Interviewer: The target is the DUF5605 domain-containing protein from Actinomycetes. What are the starting sequences?

Designer: The target chain reads: MPDGRIDPLPSDWDAPWGGSGGVQLVYFGFNRPRFRTIVRDPADEWIVDVVDTWGMTVTRVPGVFSGSFRVELPARQFMAIRLTKVLS
The starting binder reads: SDEIEEIFEKFKNNKFKDKEEVIEAFKKLLPDFDDEEVPDFVKAIKGAGMEQAIPLLRLLAILIMDGEDPDEIKEVISAIYKIFKKMVS

The two are predicted to dock like this:
């Protein structure tokens, strides 16, 4: 079973999430979010990438994240966040 | 291959004419990672408008190019498929 359960954000934009194994993605479509707060099991650690589908870029957010954390976004359409679980 | 490079250039330059061309490009990106869900994903692409499908396929292309491990790339594809299905259901 993939470990990447889909967890919608509580404040909710109803943005679609997809997960498989240690990878989770959320795609914001037409929305222009300035940030998203992501909540995961504090036992898990994540690497965070901000993906700009229009600019075709992947930007690593510095650090390793767990529990509740805020991801800043550039207020543009067609953004995504990729979470990658840190494996030990 | 030259064919995959052409596909990424079309995504980068937004040069697809219609949904069918996008679907054909998608099939070429997936032949080594296809399993049980590719036919359903093709159906979902055909059901979506170009305005929604193209950014998701650009997301797929970016993350395939950024990936290093074939198994992680399969997981990215599966994750994007789940997103796309939710958008078109």
């Amino acid at each position: 079973m993939p470990d990447g359960r889909i967890d919608p954000l509580p404040s909710d934009w109803d943005a679609p999430w997809g997960g498989s194994g240690g990878v989770q993605l959320v795609y914001f479509g037409f929305n222009r979010p300035r940030f998203r707060t992501i909540v995961r099991d504090p036992a898990d650690e994540w690497i965070v990438d901000v993906v700009d589908t229009w600019g075709m870029t992947v930007t690593r957010v510095p650090g390793v994240f767990s529990g509740s954390f805020r991801v800043e976004l550039p207020a543009r359409q067609f953004m995504a966040i990729r979470l990658t679980k840190v494996l030990s | 291959s030259d064919e995959i490079e052409e596909i990424f250039e079309k995504f980068k330059n937004n040069k697809f004419k219609d949904k069918e061309e996008v679907i054909e490009a998608f099939k070429k990106l997936l032949p080594d990672f296809d399993d049980e869900e590719v036919p359903d994903f093709v159906k979902a692409i055909k059901g979506a408008g170009m305005e929604q499908a193209i950014p998701l396929l650009r997301l797929l292309a970016i993350l395939i190019m950024d990936g290093e491990d074939p198994d992680e790339i399969k997981e990215v594809i599966s994750a994007i498929y789940k997103i796309f299905k939710k958008m078109v259901s």
Every verdict on binding here comes from a computed interface score, and the structures are modelled too, so nothing has been measured and real binding remains unknown.

Interviewer: The first step is E75V, on the binder's helix 5. What does E75 do beforehand?

Designer: It lies against the target's S20 and V23. The swap is predicted to be tolerated, with no real change, so the working design keeps E75. V75 rests on the target's G19 instead, and the binder's K82 loses its hydrogen bond to the G19 backbone. Valine can't hydrogen-bond through its side chain, so it probably gives up polar options beside S20 without a clear gain.

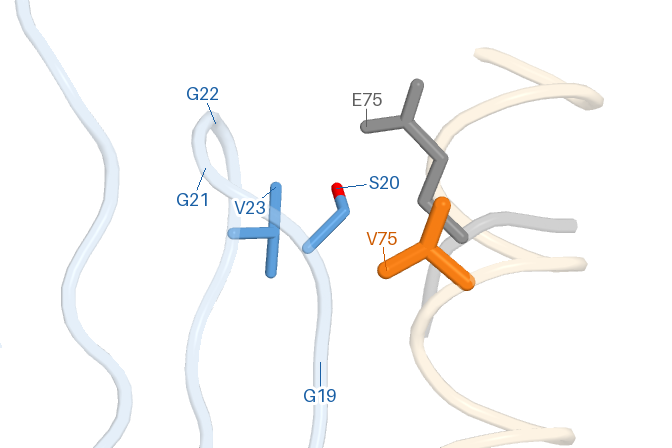
E75V on the binder, with the old side chain in gray, the new one in orange and target residues including G19, S20 and V23 in blue. Each close-up shows one of several predicted models, with close polar atoms joined by dashes; some don't hold up in repeat predictions, and the text doesn't count them.

Interviewer: Next comes K82V, also on helix 5. What is the lysine's role?

Designer: Its side chain hydrogen-bonds to the backbone of the target's G19. Removing it leaves the score about level, and K82 stays. V82 packs on the neighboring G18, while E75 loses S20 and A79 loses G19. Perhaps the new nonpolar contact roughly pays for the lost hydrogen bond.

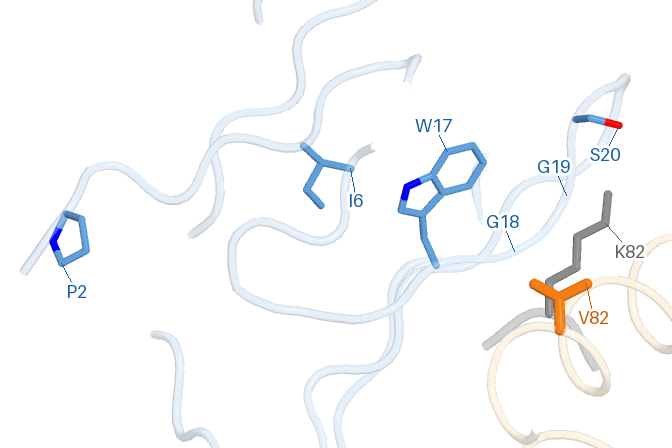
K82V on the binder, near target residues W17, G18, G19 and S20.

Interviewer: Then two swaps arrive together, R58W + I83F. What do those residues touch?

Designer: R58, on helix 4, hydrogen-bonds to the backbone of the target's T53 and W54 and packs on W54 and M56. I83, on helix 5, sits among P16, W17, G18, L25 and Y27. By the model, the pair is far less likely to bind, and neither swap is kept. The model can't place the complex reliably, so there are no new contacts to read. Both new side chains are bulky aromatics, and crowding is a plausible cause, but the step can't say which one does the harm.

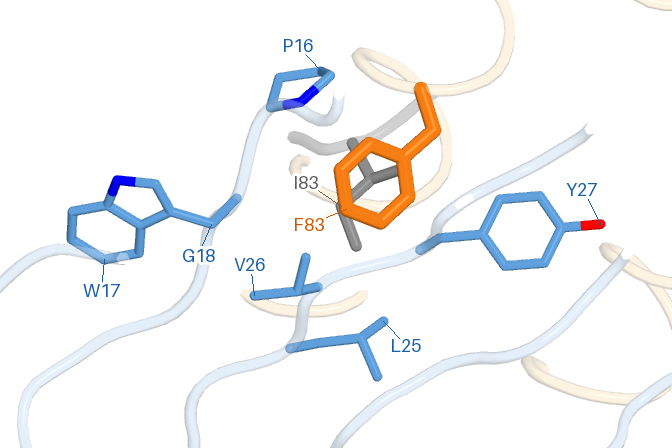
I83F on the binder, near target residues P16, W17, L25 and Y27.

Interviewer: V76M puts a longer side chain on helix 5. What does V76 touch?

Designer: Only the target's V23. The swap is tolerated, scoring about the same, and V76 remains. M76 still meets V23, while the neighbors trade contacts: E75 gains a hydrogen bond to V23's backbone but loses S20, and A79 loses G19. One nonpolar side chain replaces another, which may be why so little changes.

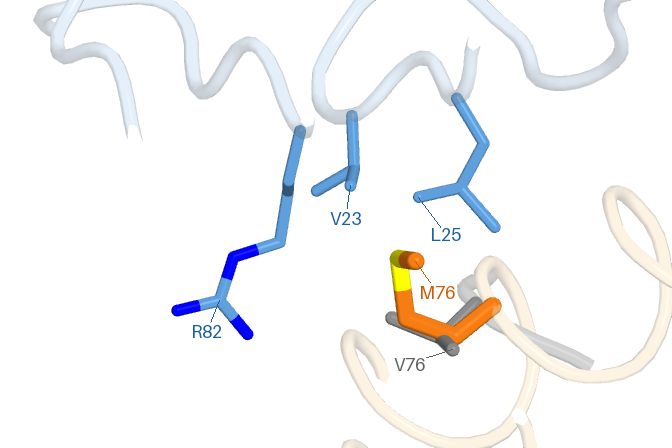
V76M on the binder, near target residues V23, L25 and R82.

Interviewer: What about K86T, toward the end of helix 5?

Designer: K86 packs on the target's P16 and hydrogen-bonds to the backbone of W17. The model is indifferent to its loss, and the lysine stays in the working design. T86 keeps P16 but not the hydrogen bond, and K82's bond to G19 goes too. Threonine is shorter, so it probably can't reach as far; the contacts don't show why that costs so little.

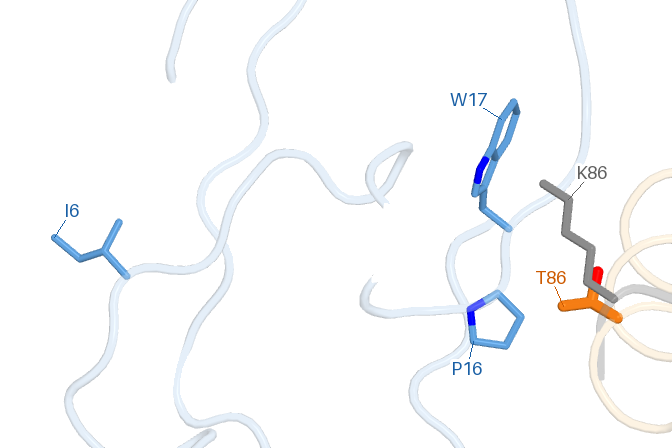
K86T on the binder, near target residues P16 and W17.

Interviewer: One position along is M87Y. What is there to begin with?

Designer: M87 packs on the target's P16 and Y27. Tyrosine scores level with it, so the methionine is retained. Y87 makes only glancing contact with the same two residues. An aromatic ring is stiffer than methionine's chain and may settle less easily there.

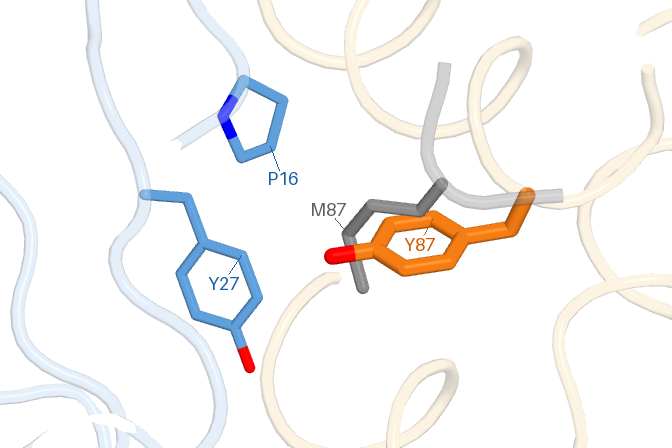
M87Y on the binder, near target residues P16 and Y27.

Interviewer: Now Q52D + E75D, one swap on each of helices 4 and 5. What do the old residues do?

Designer: Q52 packs on the target's F30, and E75 on S20 and V23. Together the swaps are predicted to be advantageous, a plain gain, and both carry forward. D75 keeps S20 and V23 and adds a hydrogen bond to S20, whereas D52 only grazes Y27 and F30. The shorter acid may suit the serine better, but the two swaps share the credit.

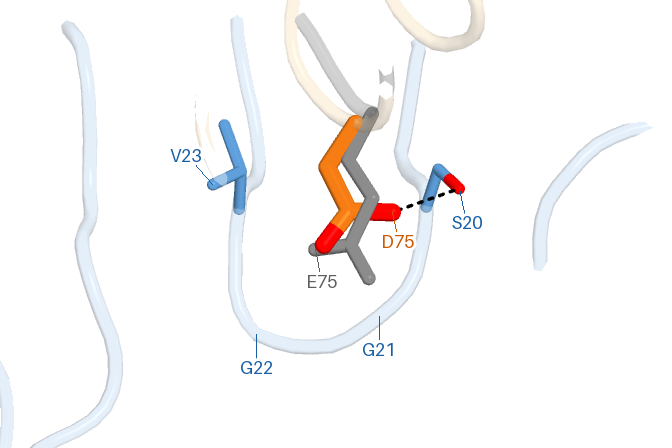
E75D on the binder, near target residues S20, G21, G22 and V23.

Interviewer: I62Y places an aromatic ring in the middle of helix 4. What does I62 touch?

Designer: The target's V51 and M56. The swap is predicted to be badly damaging, and I62 stays. Y62 actually reaches more residues, M56, T57 and V58, but the binder's L59 loses A80, and L63 loses both L25 and R82. The likely reason is size: the ring seems to take its contacts at its neighbors' expense.

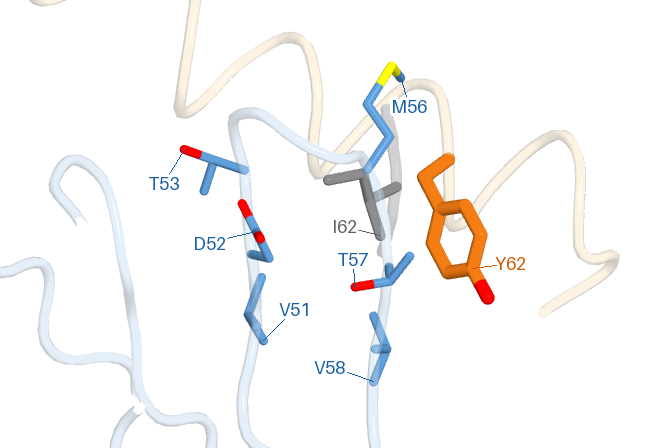
I62Y on the binder, near target residues V51, M56, T57 and V58.

Interviewer: P55A trims a side chain near the start of helix 4. What is P55 doing?

Designer: It packs on the target's Y27 and F78. The swap scores plainly above the working design and joins it. A55 keeps both contacts, E51 now reaches F78, and D52 gains a hydrogen bond to Y27. Alanine is smaller and suits a helix better than proline, which may let this stretch settle closer.

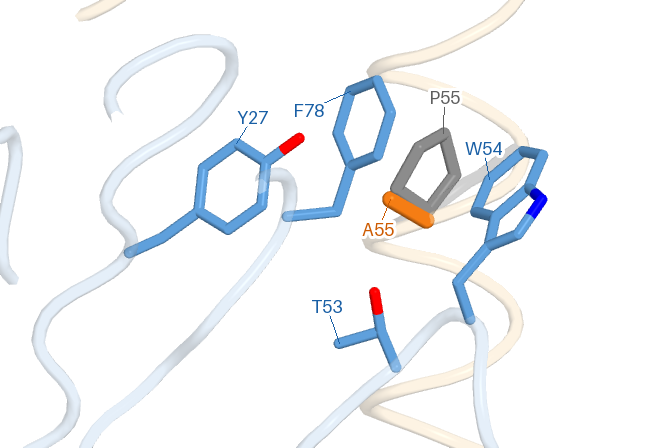
P55A on the binder, near target residues Y27, W54 and F78.

Interviewer: Position 87 comes up again, with M87V. Is the methionine still in the same place?

Designer: Yes, against the target's P16 and Y27. Valine is about as likely to bind, by the model, and M87 is kept. V87 holds the same two contacts, though R58 loses its hydrogen bond to T53's backbone. A smaller nonpolar side chain appears to serve here as well.

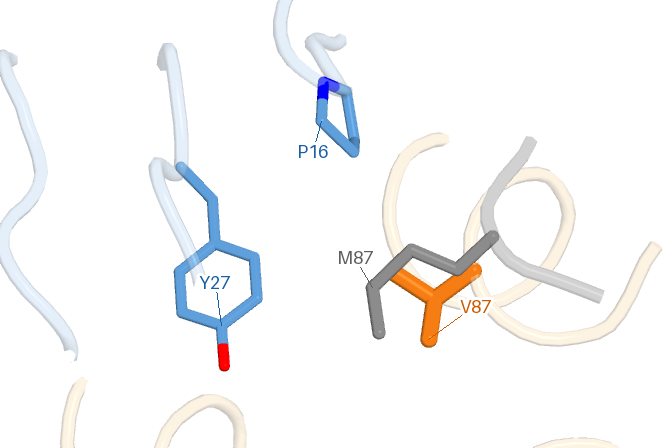
M87V on the binder, near target residues P16 and Y27.

Interviewer: D52A removes the acid that came in earlier. What would be lost?

Designer: D52's hydrogen bond to the target's Y27, and its packing there. The swap is less likely to bind, by the model, so D52 stays. A52 touches F30 instead, and E51 lets go of F78. Alanine has no polar side chain to offer the tyrosine, which probably accounts for the drop.

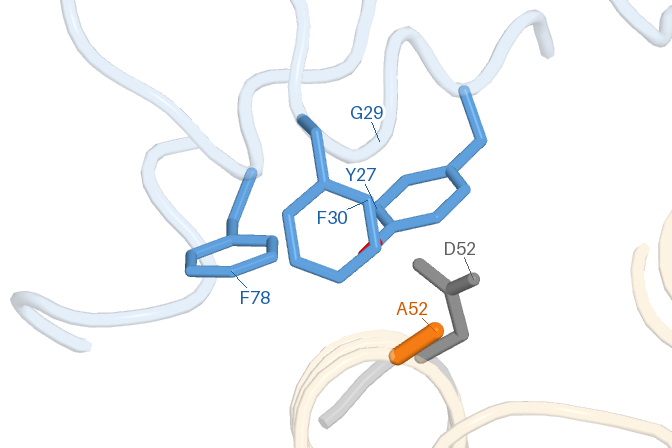
D52A on the binder, near target residues Y27, F30 and F78.

Interviewer: Next is E51I + M65D, both on helix 4. What do E51 and M65 contact?

Designer: E51 packs on the target's F30 and F78; M65 has no steady contact. The pair makes no real difference to the score, and neither is adopted. I51 holds F30 and F78 and adds W54, as a nonpolar side chain might among aromatics. D65 still touches nothing, and the contacts don't explain why the extra packing earns no gain.

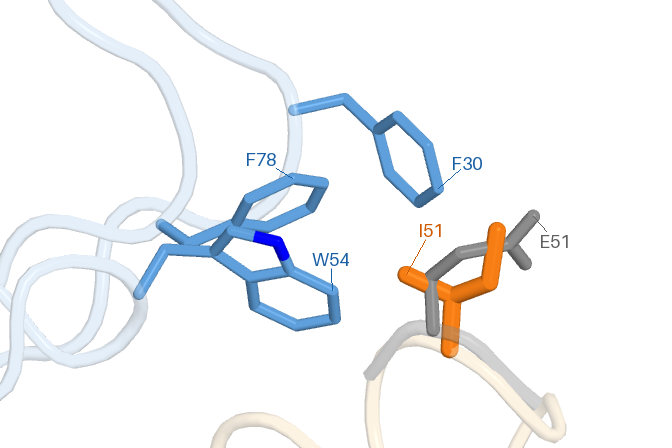
E51I on the binder, near target residues F30, W54 and F78.

Interviewer: And E6N + P70D, on helices 1 and 5?

Designer: Neither old residue steadily touches the target. The result is neutral, and the working design is unchanged. The new residues make no contact either, which fits the flat outcome.

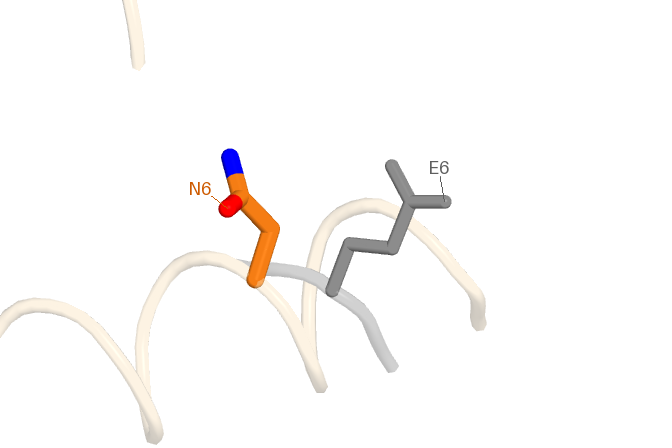
E6N on the binder, where no target residue is close enough to be drawn.

Interviewer: Then a trio, A48R + I54L + I62V. Where do these sit?

Designer: A48 is in a loop, away from the target. On helix 4, I54 packs on the target's W54, and I62 on V51 and M56. The trio is predicted to be advantageous, clearly so, and all three swaps carry forward. L54 keeps W54, R48 touches nothing, and V62 meets M56, T57 and V58, the residues Y62 reached. This time L59 gains L25 and Y27, perhaps because valine is compact, but no single swap can claim the gain.

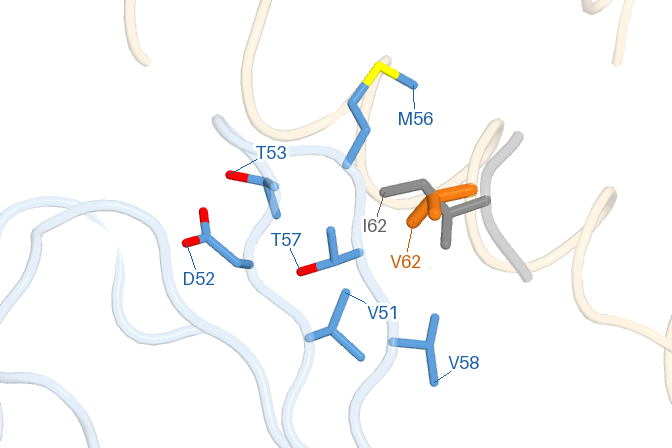
I62V on the binder, near target residues V51, M56, T57 and V58.

Interviewer: V76Y returns to helix 5 with an aromatic. What is V76 contributing now?

Designer: Only a glancing touch on the target's V23. The swap scores far below the working design and is dropped. On paper Y76 looks good, packing on V23 and R82 and hydrogen-bonding to R82. Yet L59 loses L25 and Y27, and D75 loses V23, so the bulky ring may be disturbing its neighbors.

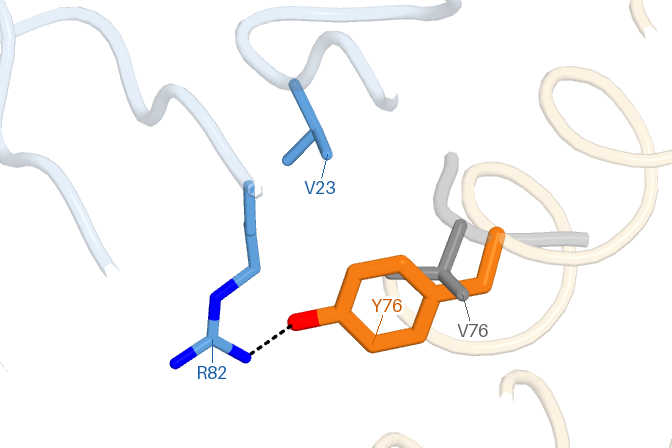
V76Y on the binder, near target residues V23 and R82.

Interviewer: R58N shortens the arginine on helix 4. What does R58 hold at this point?

Designer: It packs on the target's T53, W54 and M56 and hydrogen-bonds to W54's backbone. Asparagine is more likely to bind, by the model, a plain improvement, and it enters the working design. N58 touches only T53, with a hydrogen bond to its backbone. Meanwhile F11 and A55 move onto W54, and K12 onto M56. The smaller side chain probably leaves them room.

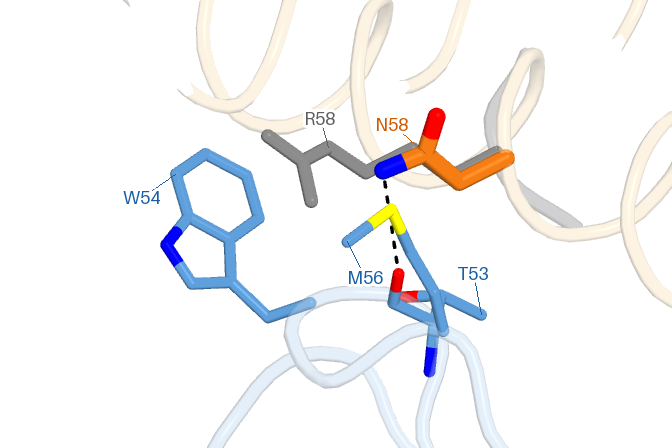
R58N on the binder, near target residues T53, W54 and M56.

Interviewer: E51K + V62T changes two helix 4 positions. What do they touch?

Designer: E51 packs on the target's W54 and F78, and V62 on M56, T57 and V58. The pair is tolerated at about the same score, and neither is taken up. K51 keeps both its contacts; T62 keeps only M56. Threonine is close to valine in size but more polar, which may explain the thinner packing.

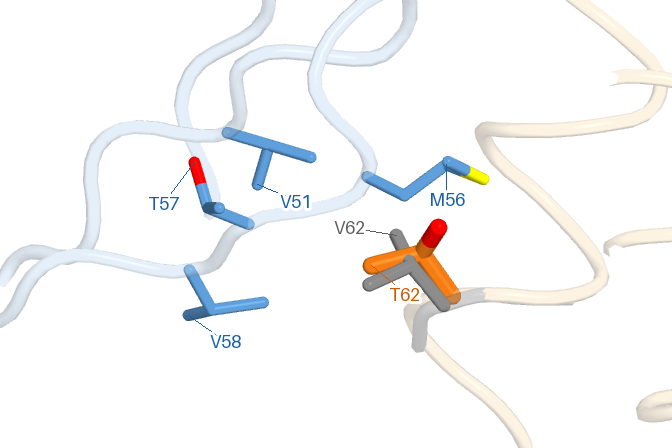
V62T on the binder, near target residues V51, M56, T57 and V58.

Interviewer: And F26S + E51I + M87V?

Designer: F26, on helix 2, has no steady target contact; E51 packs on W54 and F78, and M87 on P16 and Y27. The trio is predicted to be severely damaging, and none of it is kept. The whole pose shifts: I51 meets F30 and F78, V87 loses its contacts, and F11 leaves W54. M87V alone and E51I beside M65D were tolerated earlier, so suspicion falls on F26S, perhaps because a large nonpolar residue supporting the fold becomes small and polar. That isn't isolated.

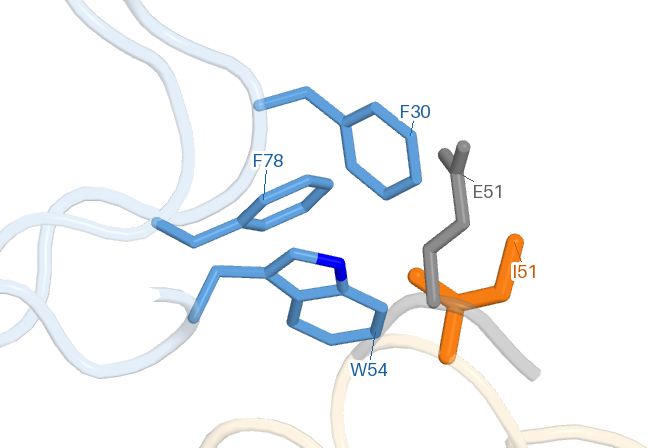
E51I on the binder, near target residues F30, W54 and F78.

Interviewer: Which design finishes on top?

Designer: The one with Q52D, E75D, P55A, A48R, I54L, I62V and R58N, predicted to be far more likely to bind than the start.
The final binder reads: SDEIEEIFEKFKNNKFKDKEEVIEAFKKLLPDFDDEEVPDFVKAIKGRGMEDALALLNLLAVLIMDGEDPDEIKDVISAIYKIFKKMVS

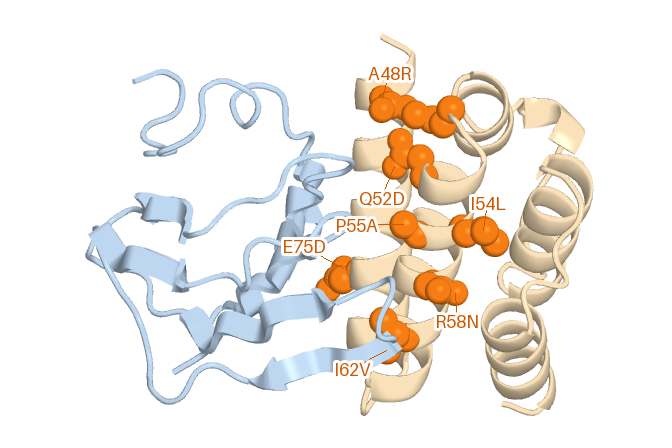
The whole final complex, with the target in pale blue, the binder in pale orange and the side chains that differ from the start as orange spheres.

Interviewer: So what does this target want from a binder?

Designer: The predictions favor a nonpolar core on helices 4 and 5. L56, L59, L63, I80 and I83 cover the target's Y27, V51 and L25, while D66 and E72 pair with the positive charge of R82. Those residues were never swapped alone, so their importance is read from contacts.

Around that core, small side chains do well. Alanine at 55 is favored over proline, and asparagine at 58 over arginine. Position 62 seems to want something compact: valine arrived in a winning trio, threonine was tolerated in a pair, and tyrosine was badly damaging. Aspartate at 52 is favored over alanine, facing Y27. Aspartate at 75 suits S20, though it was credited only jointly with Q52D.

Positions 82, 86 and 87 tolerate the single swaps tried, so they look like poor places to seek large gains. Position 76 accepts methionine but not tyrosine.

What to avoid is a bulky aromatic at 62 or 76, and probably the R58W and I83F pair. Be wary, too, of changing F26, which touches no target residue yet may hold the binder in shape. Above all, don't judge a swap by its own new contacts: Y62 and Y76 both gained some, while their neighbors lost theirs.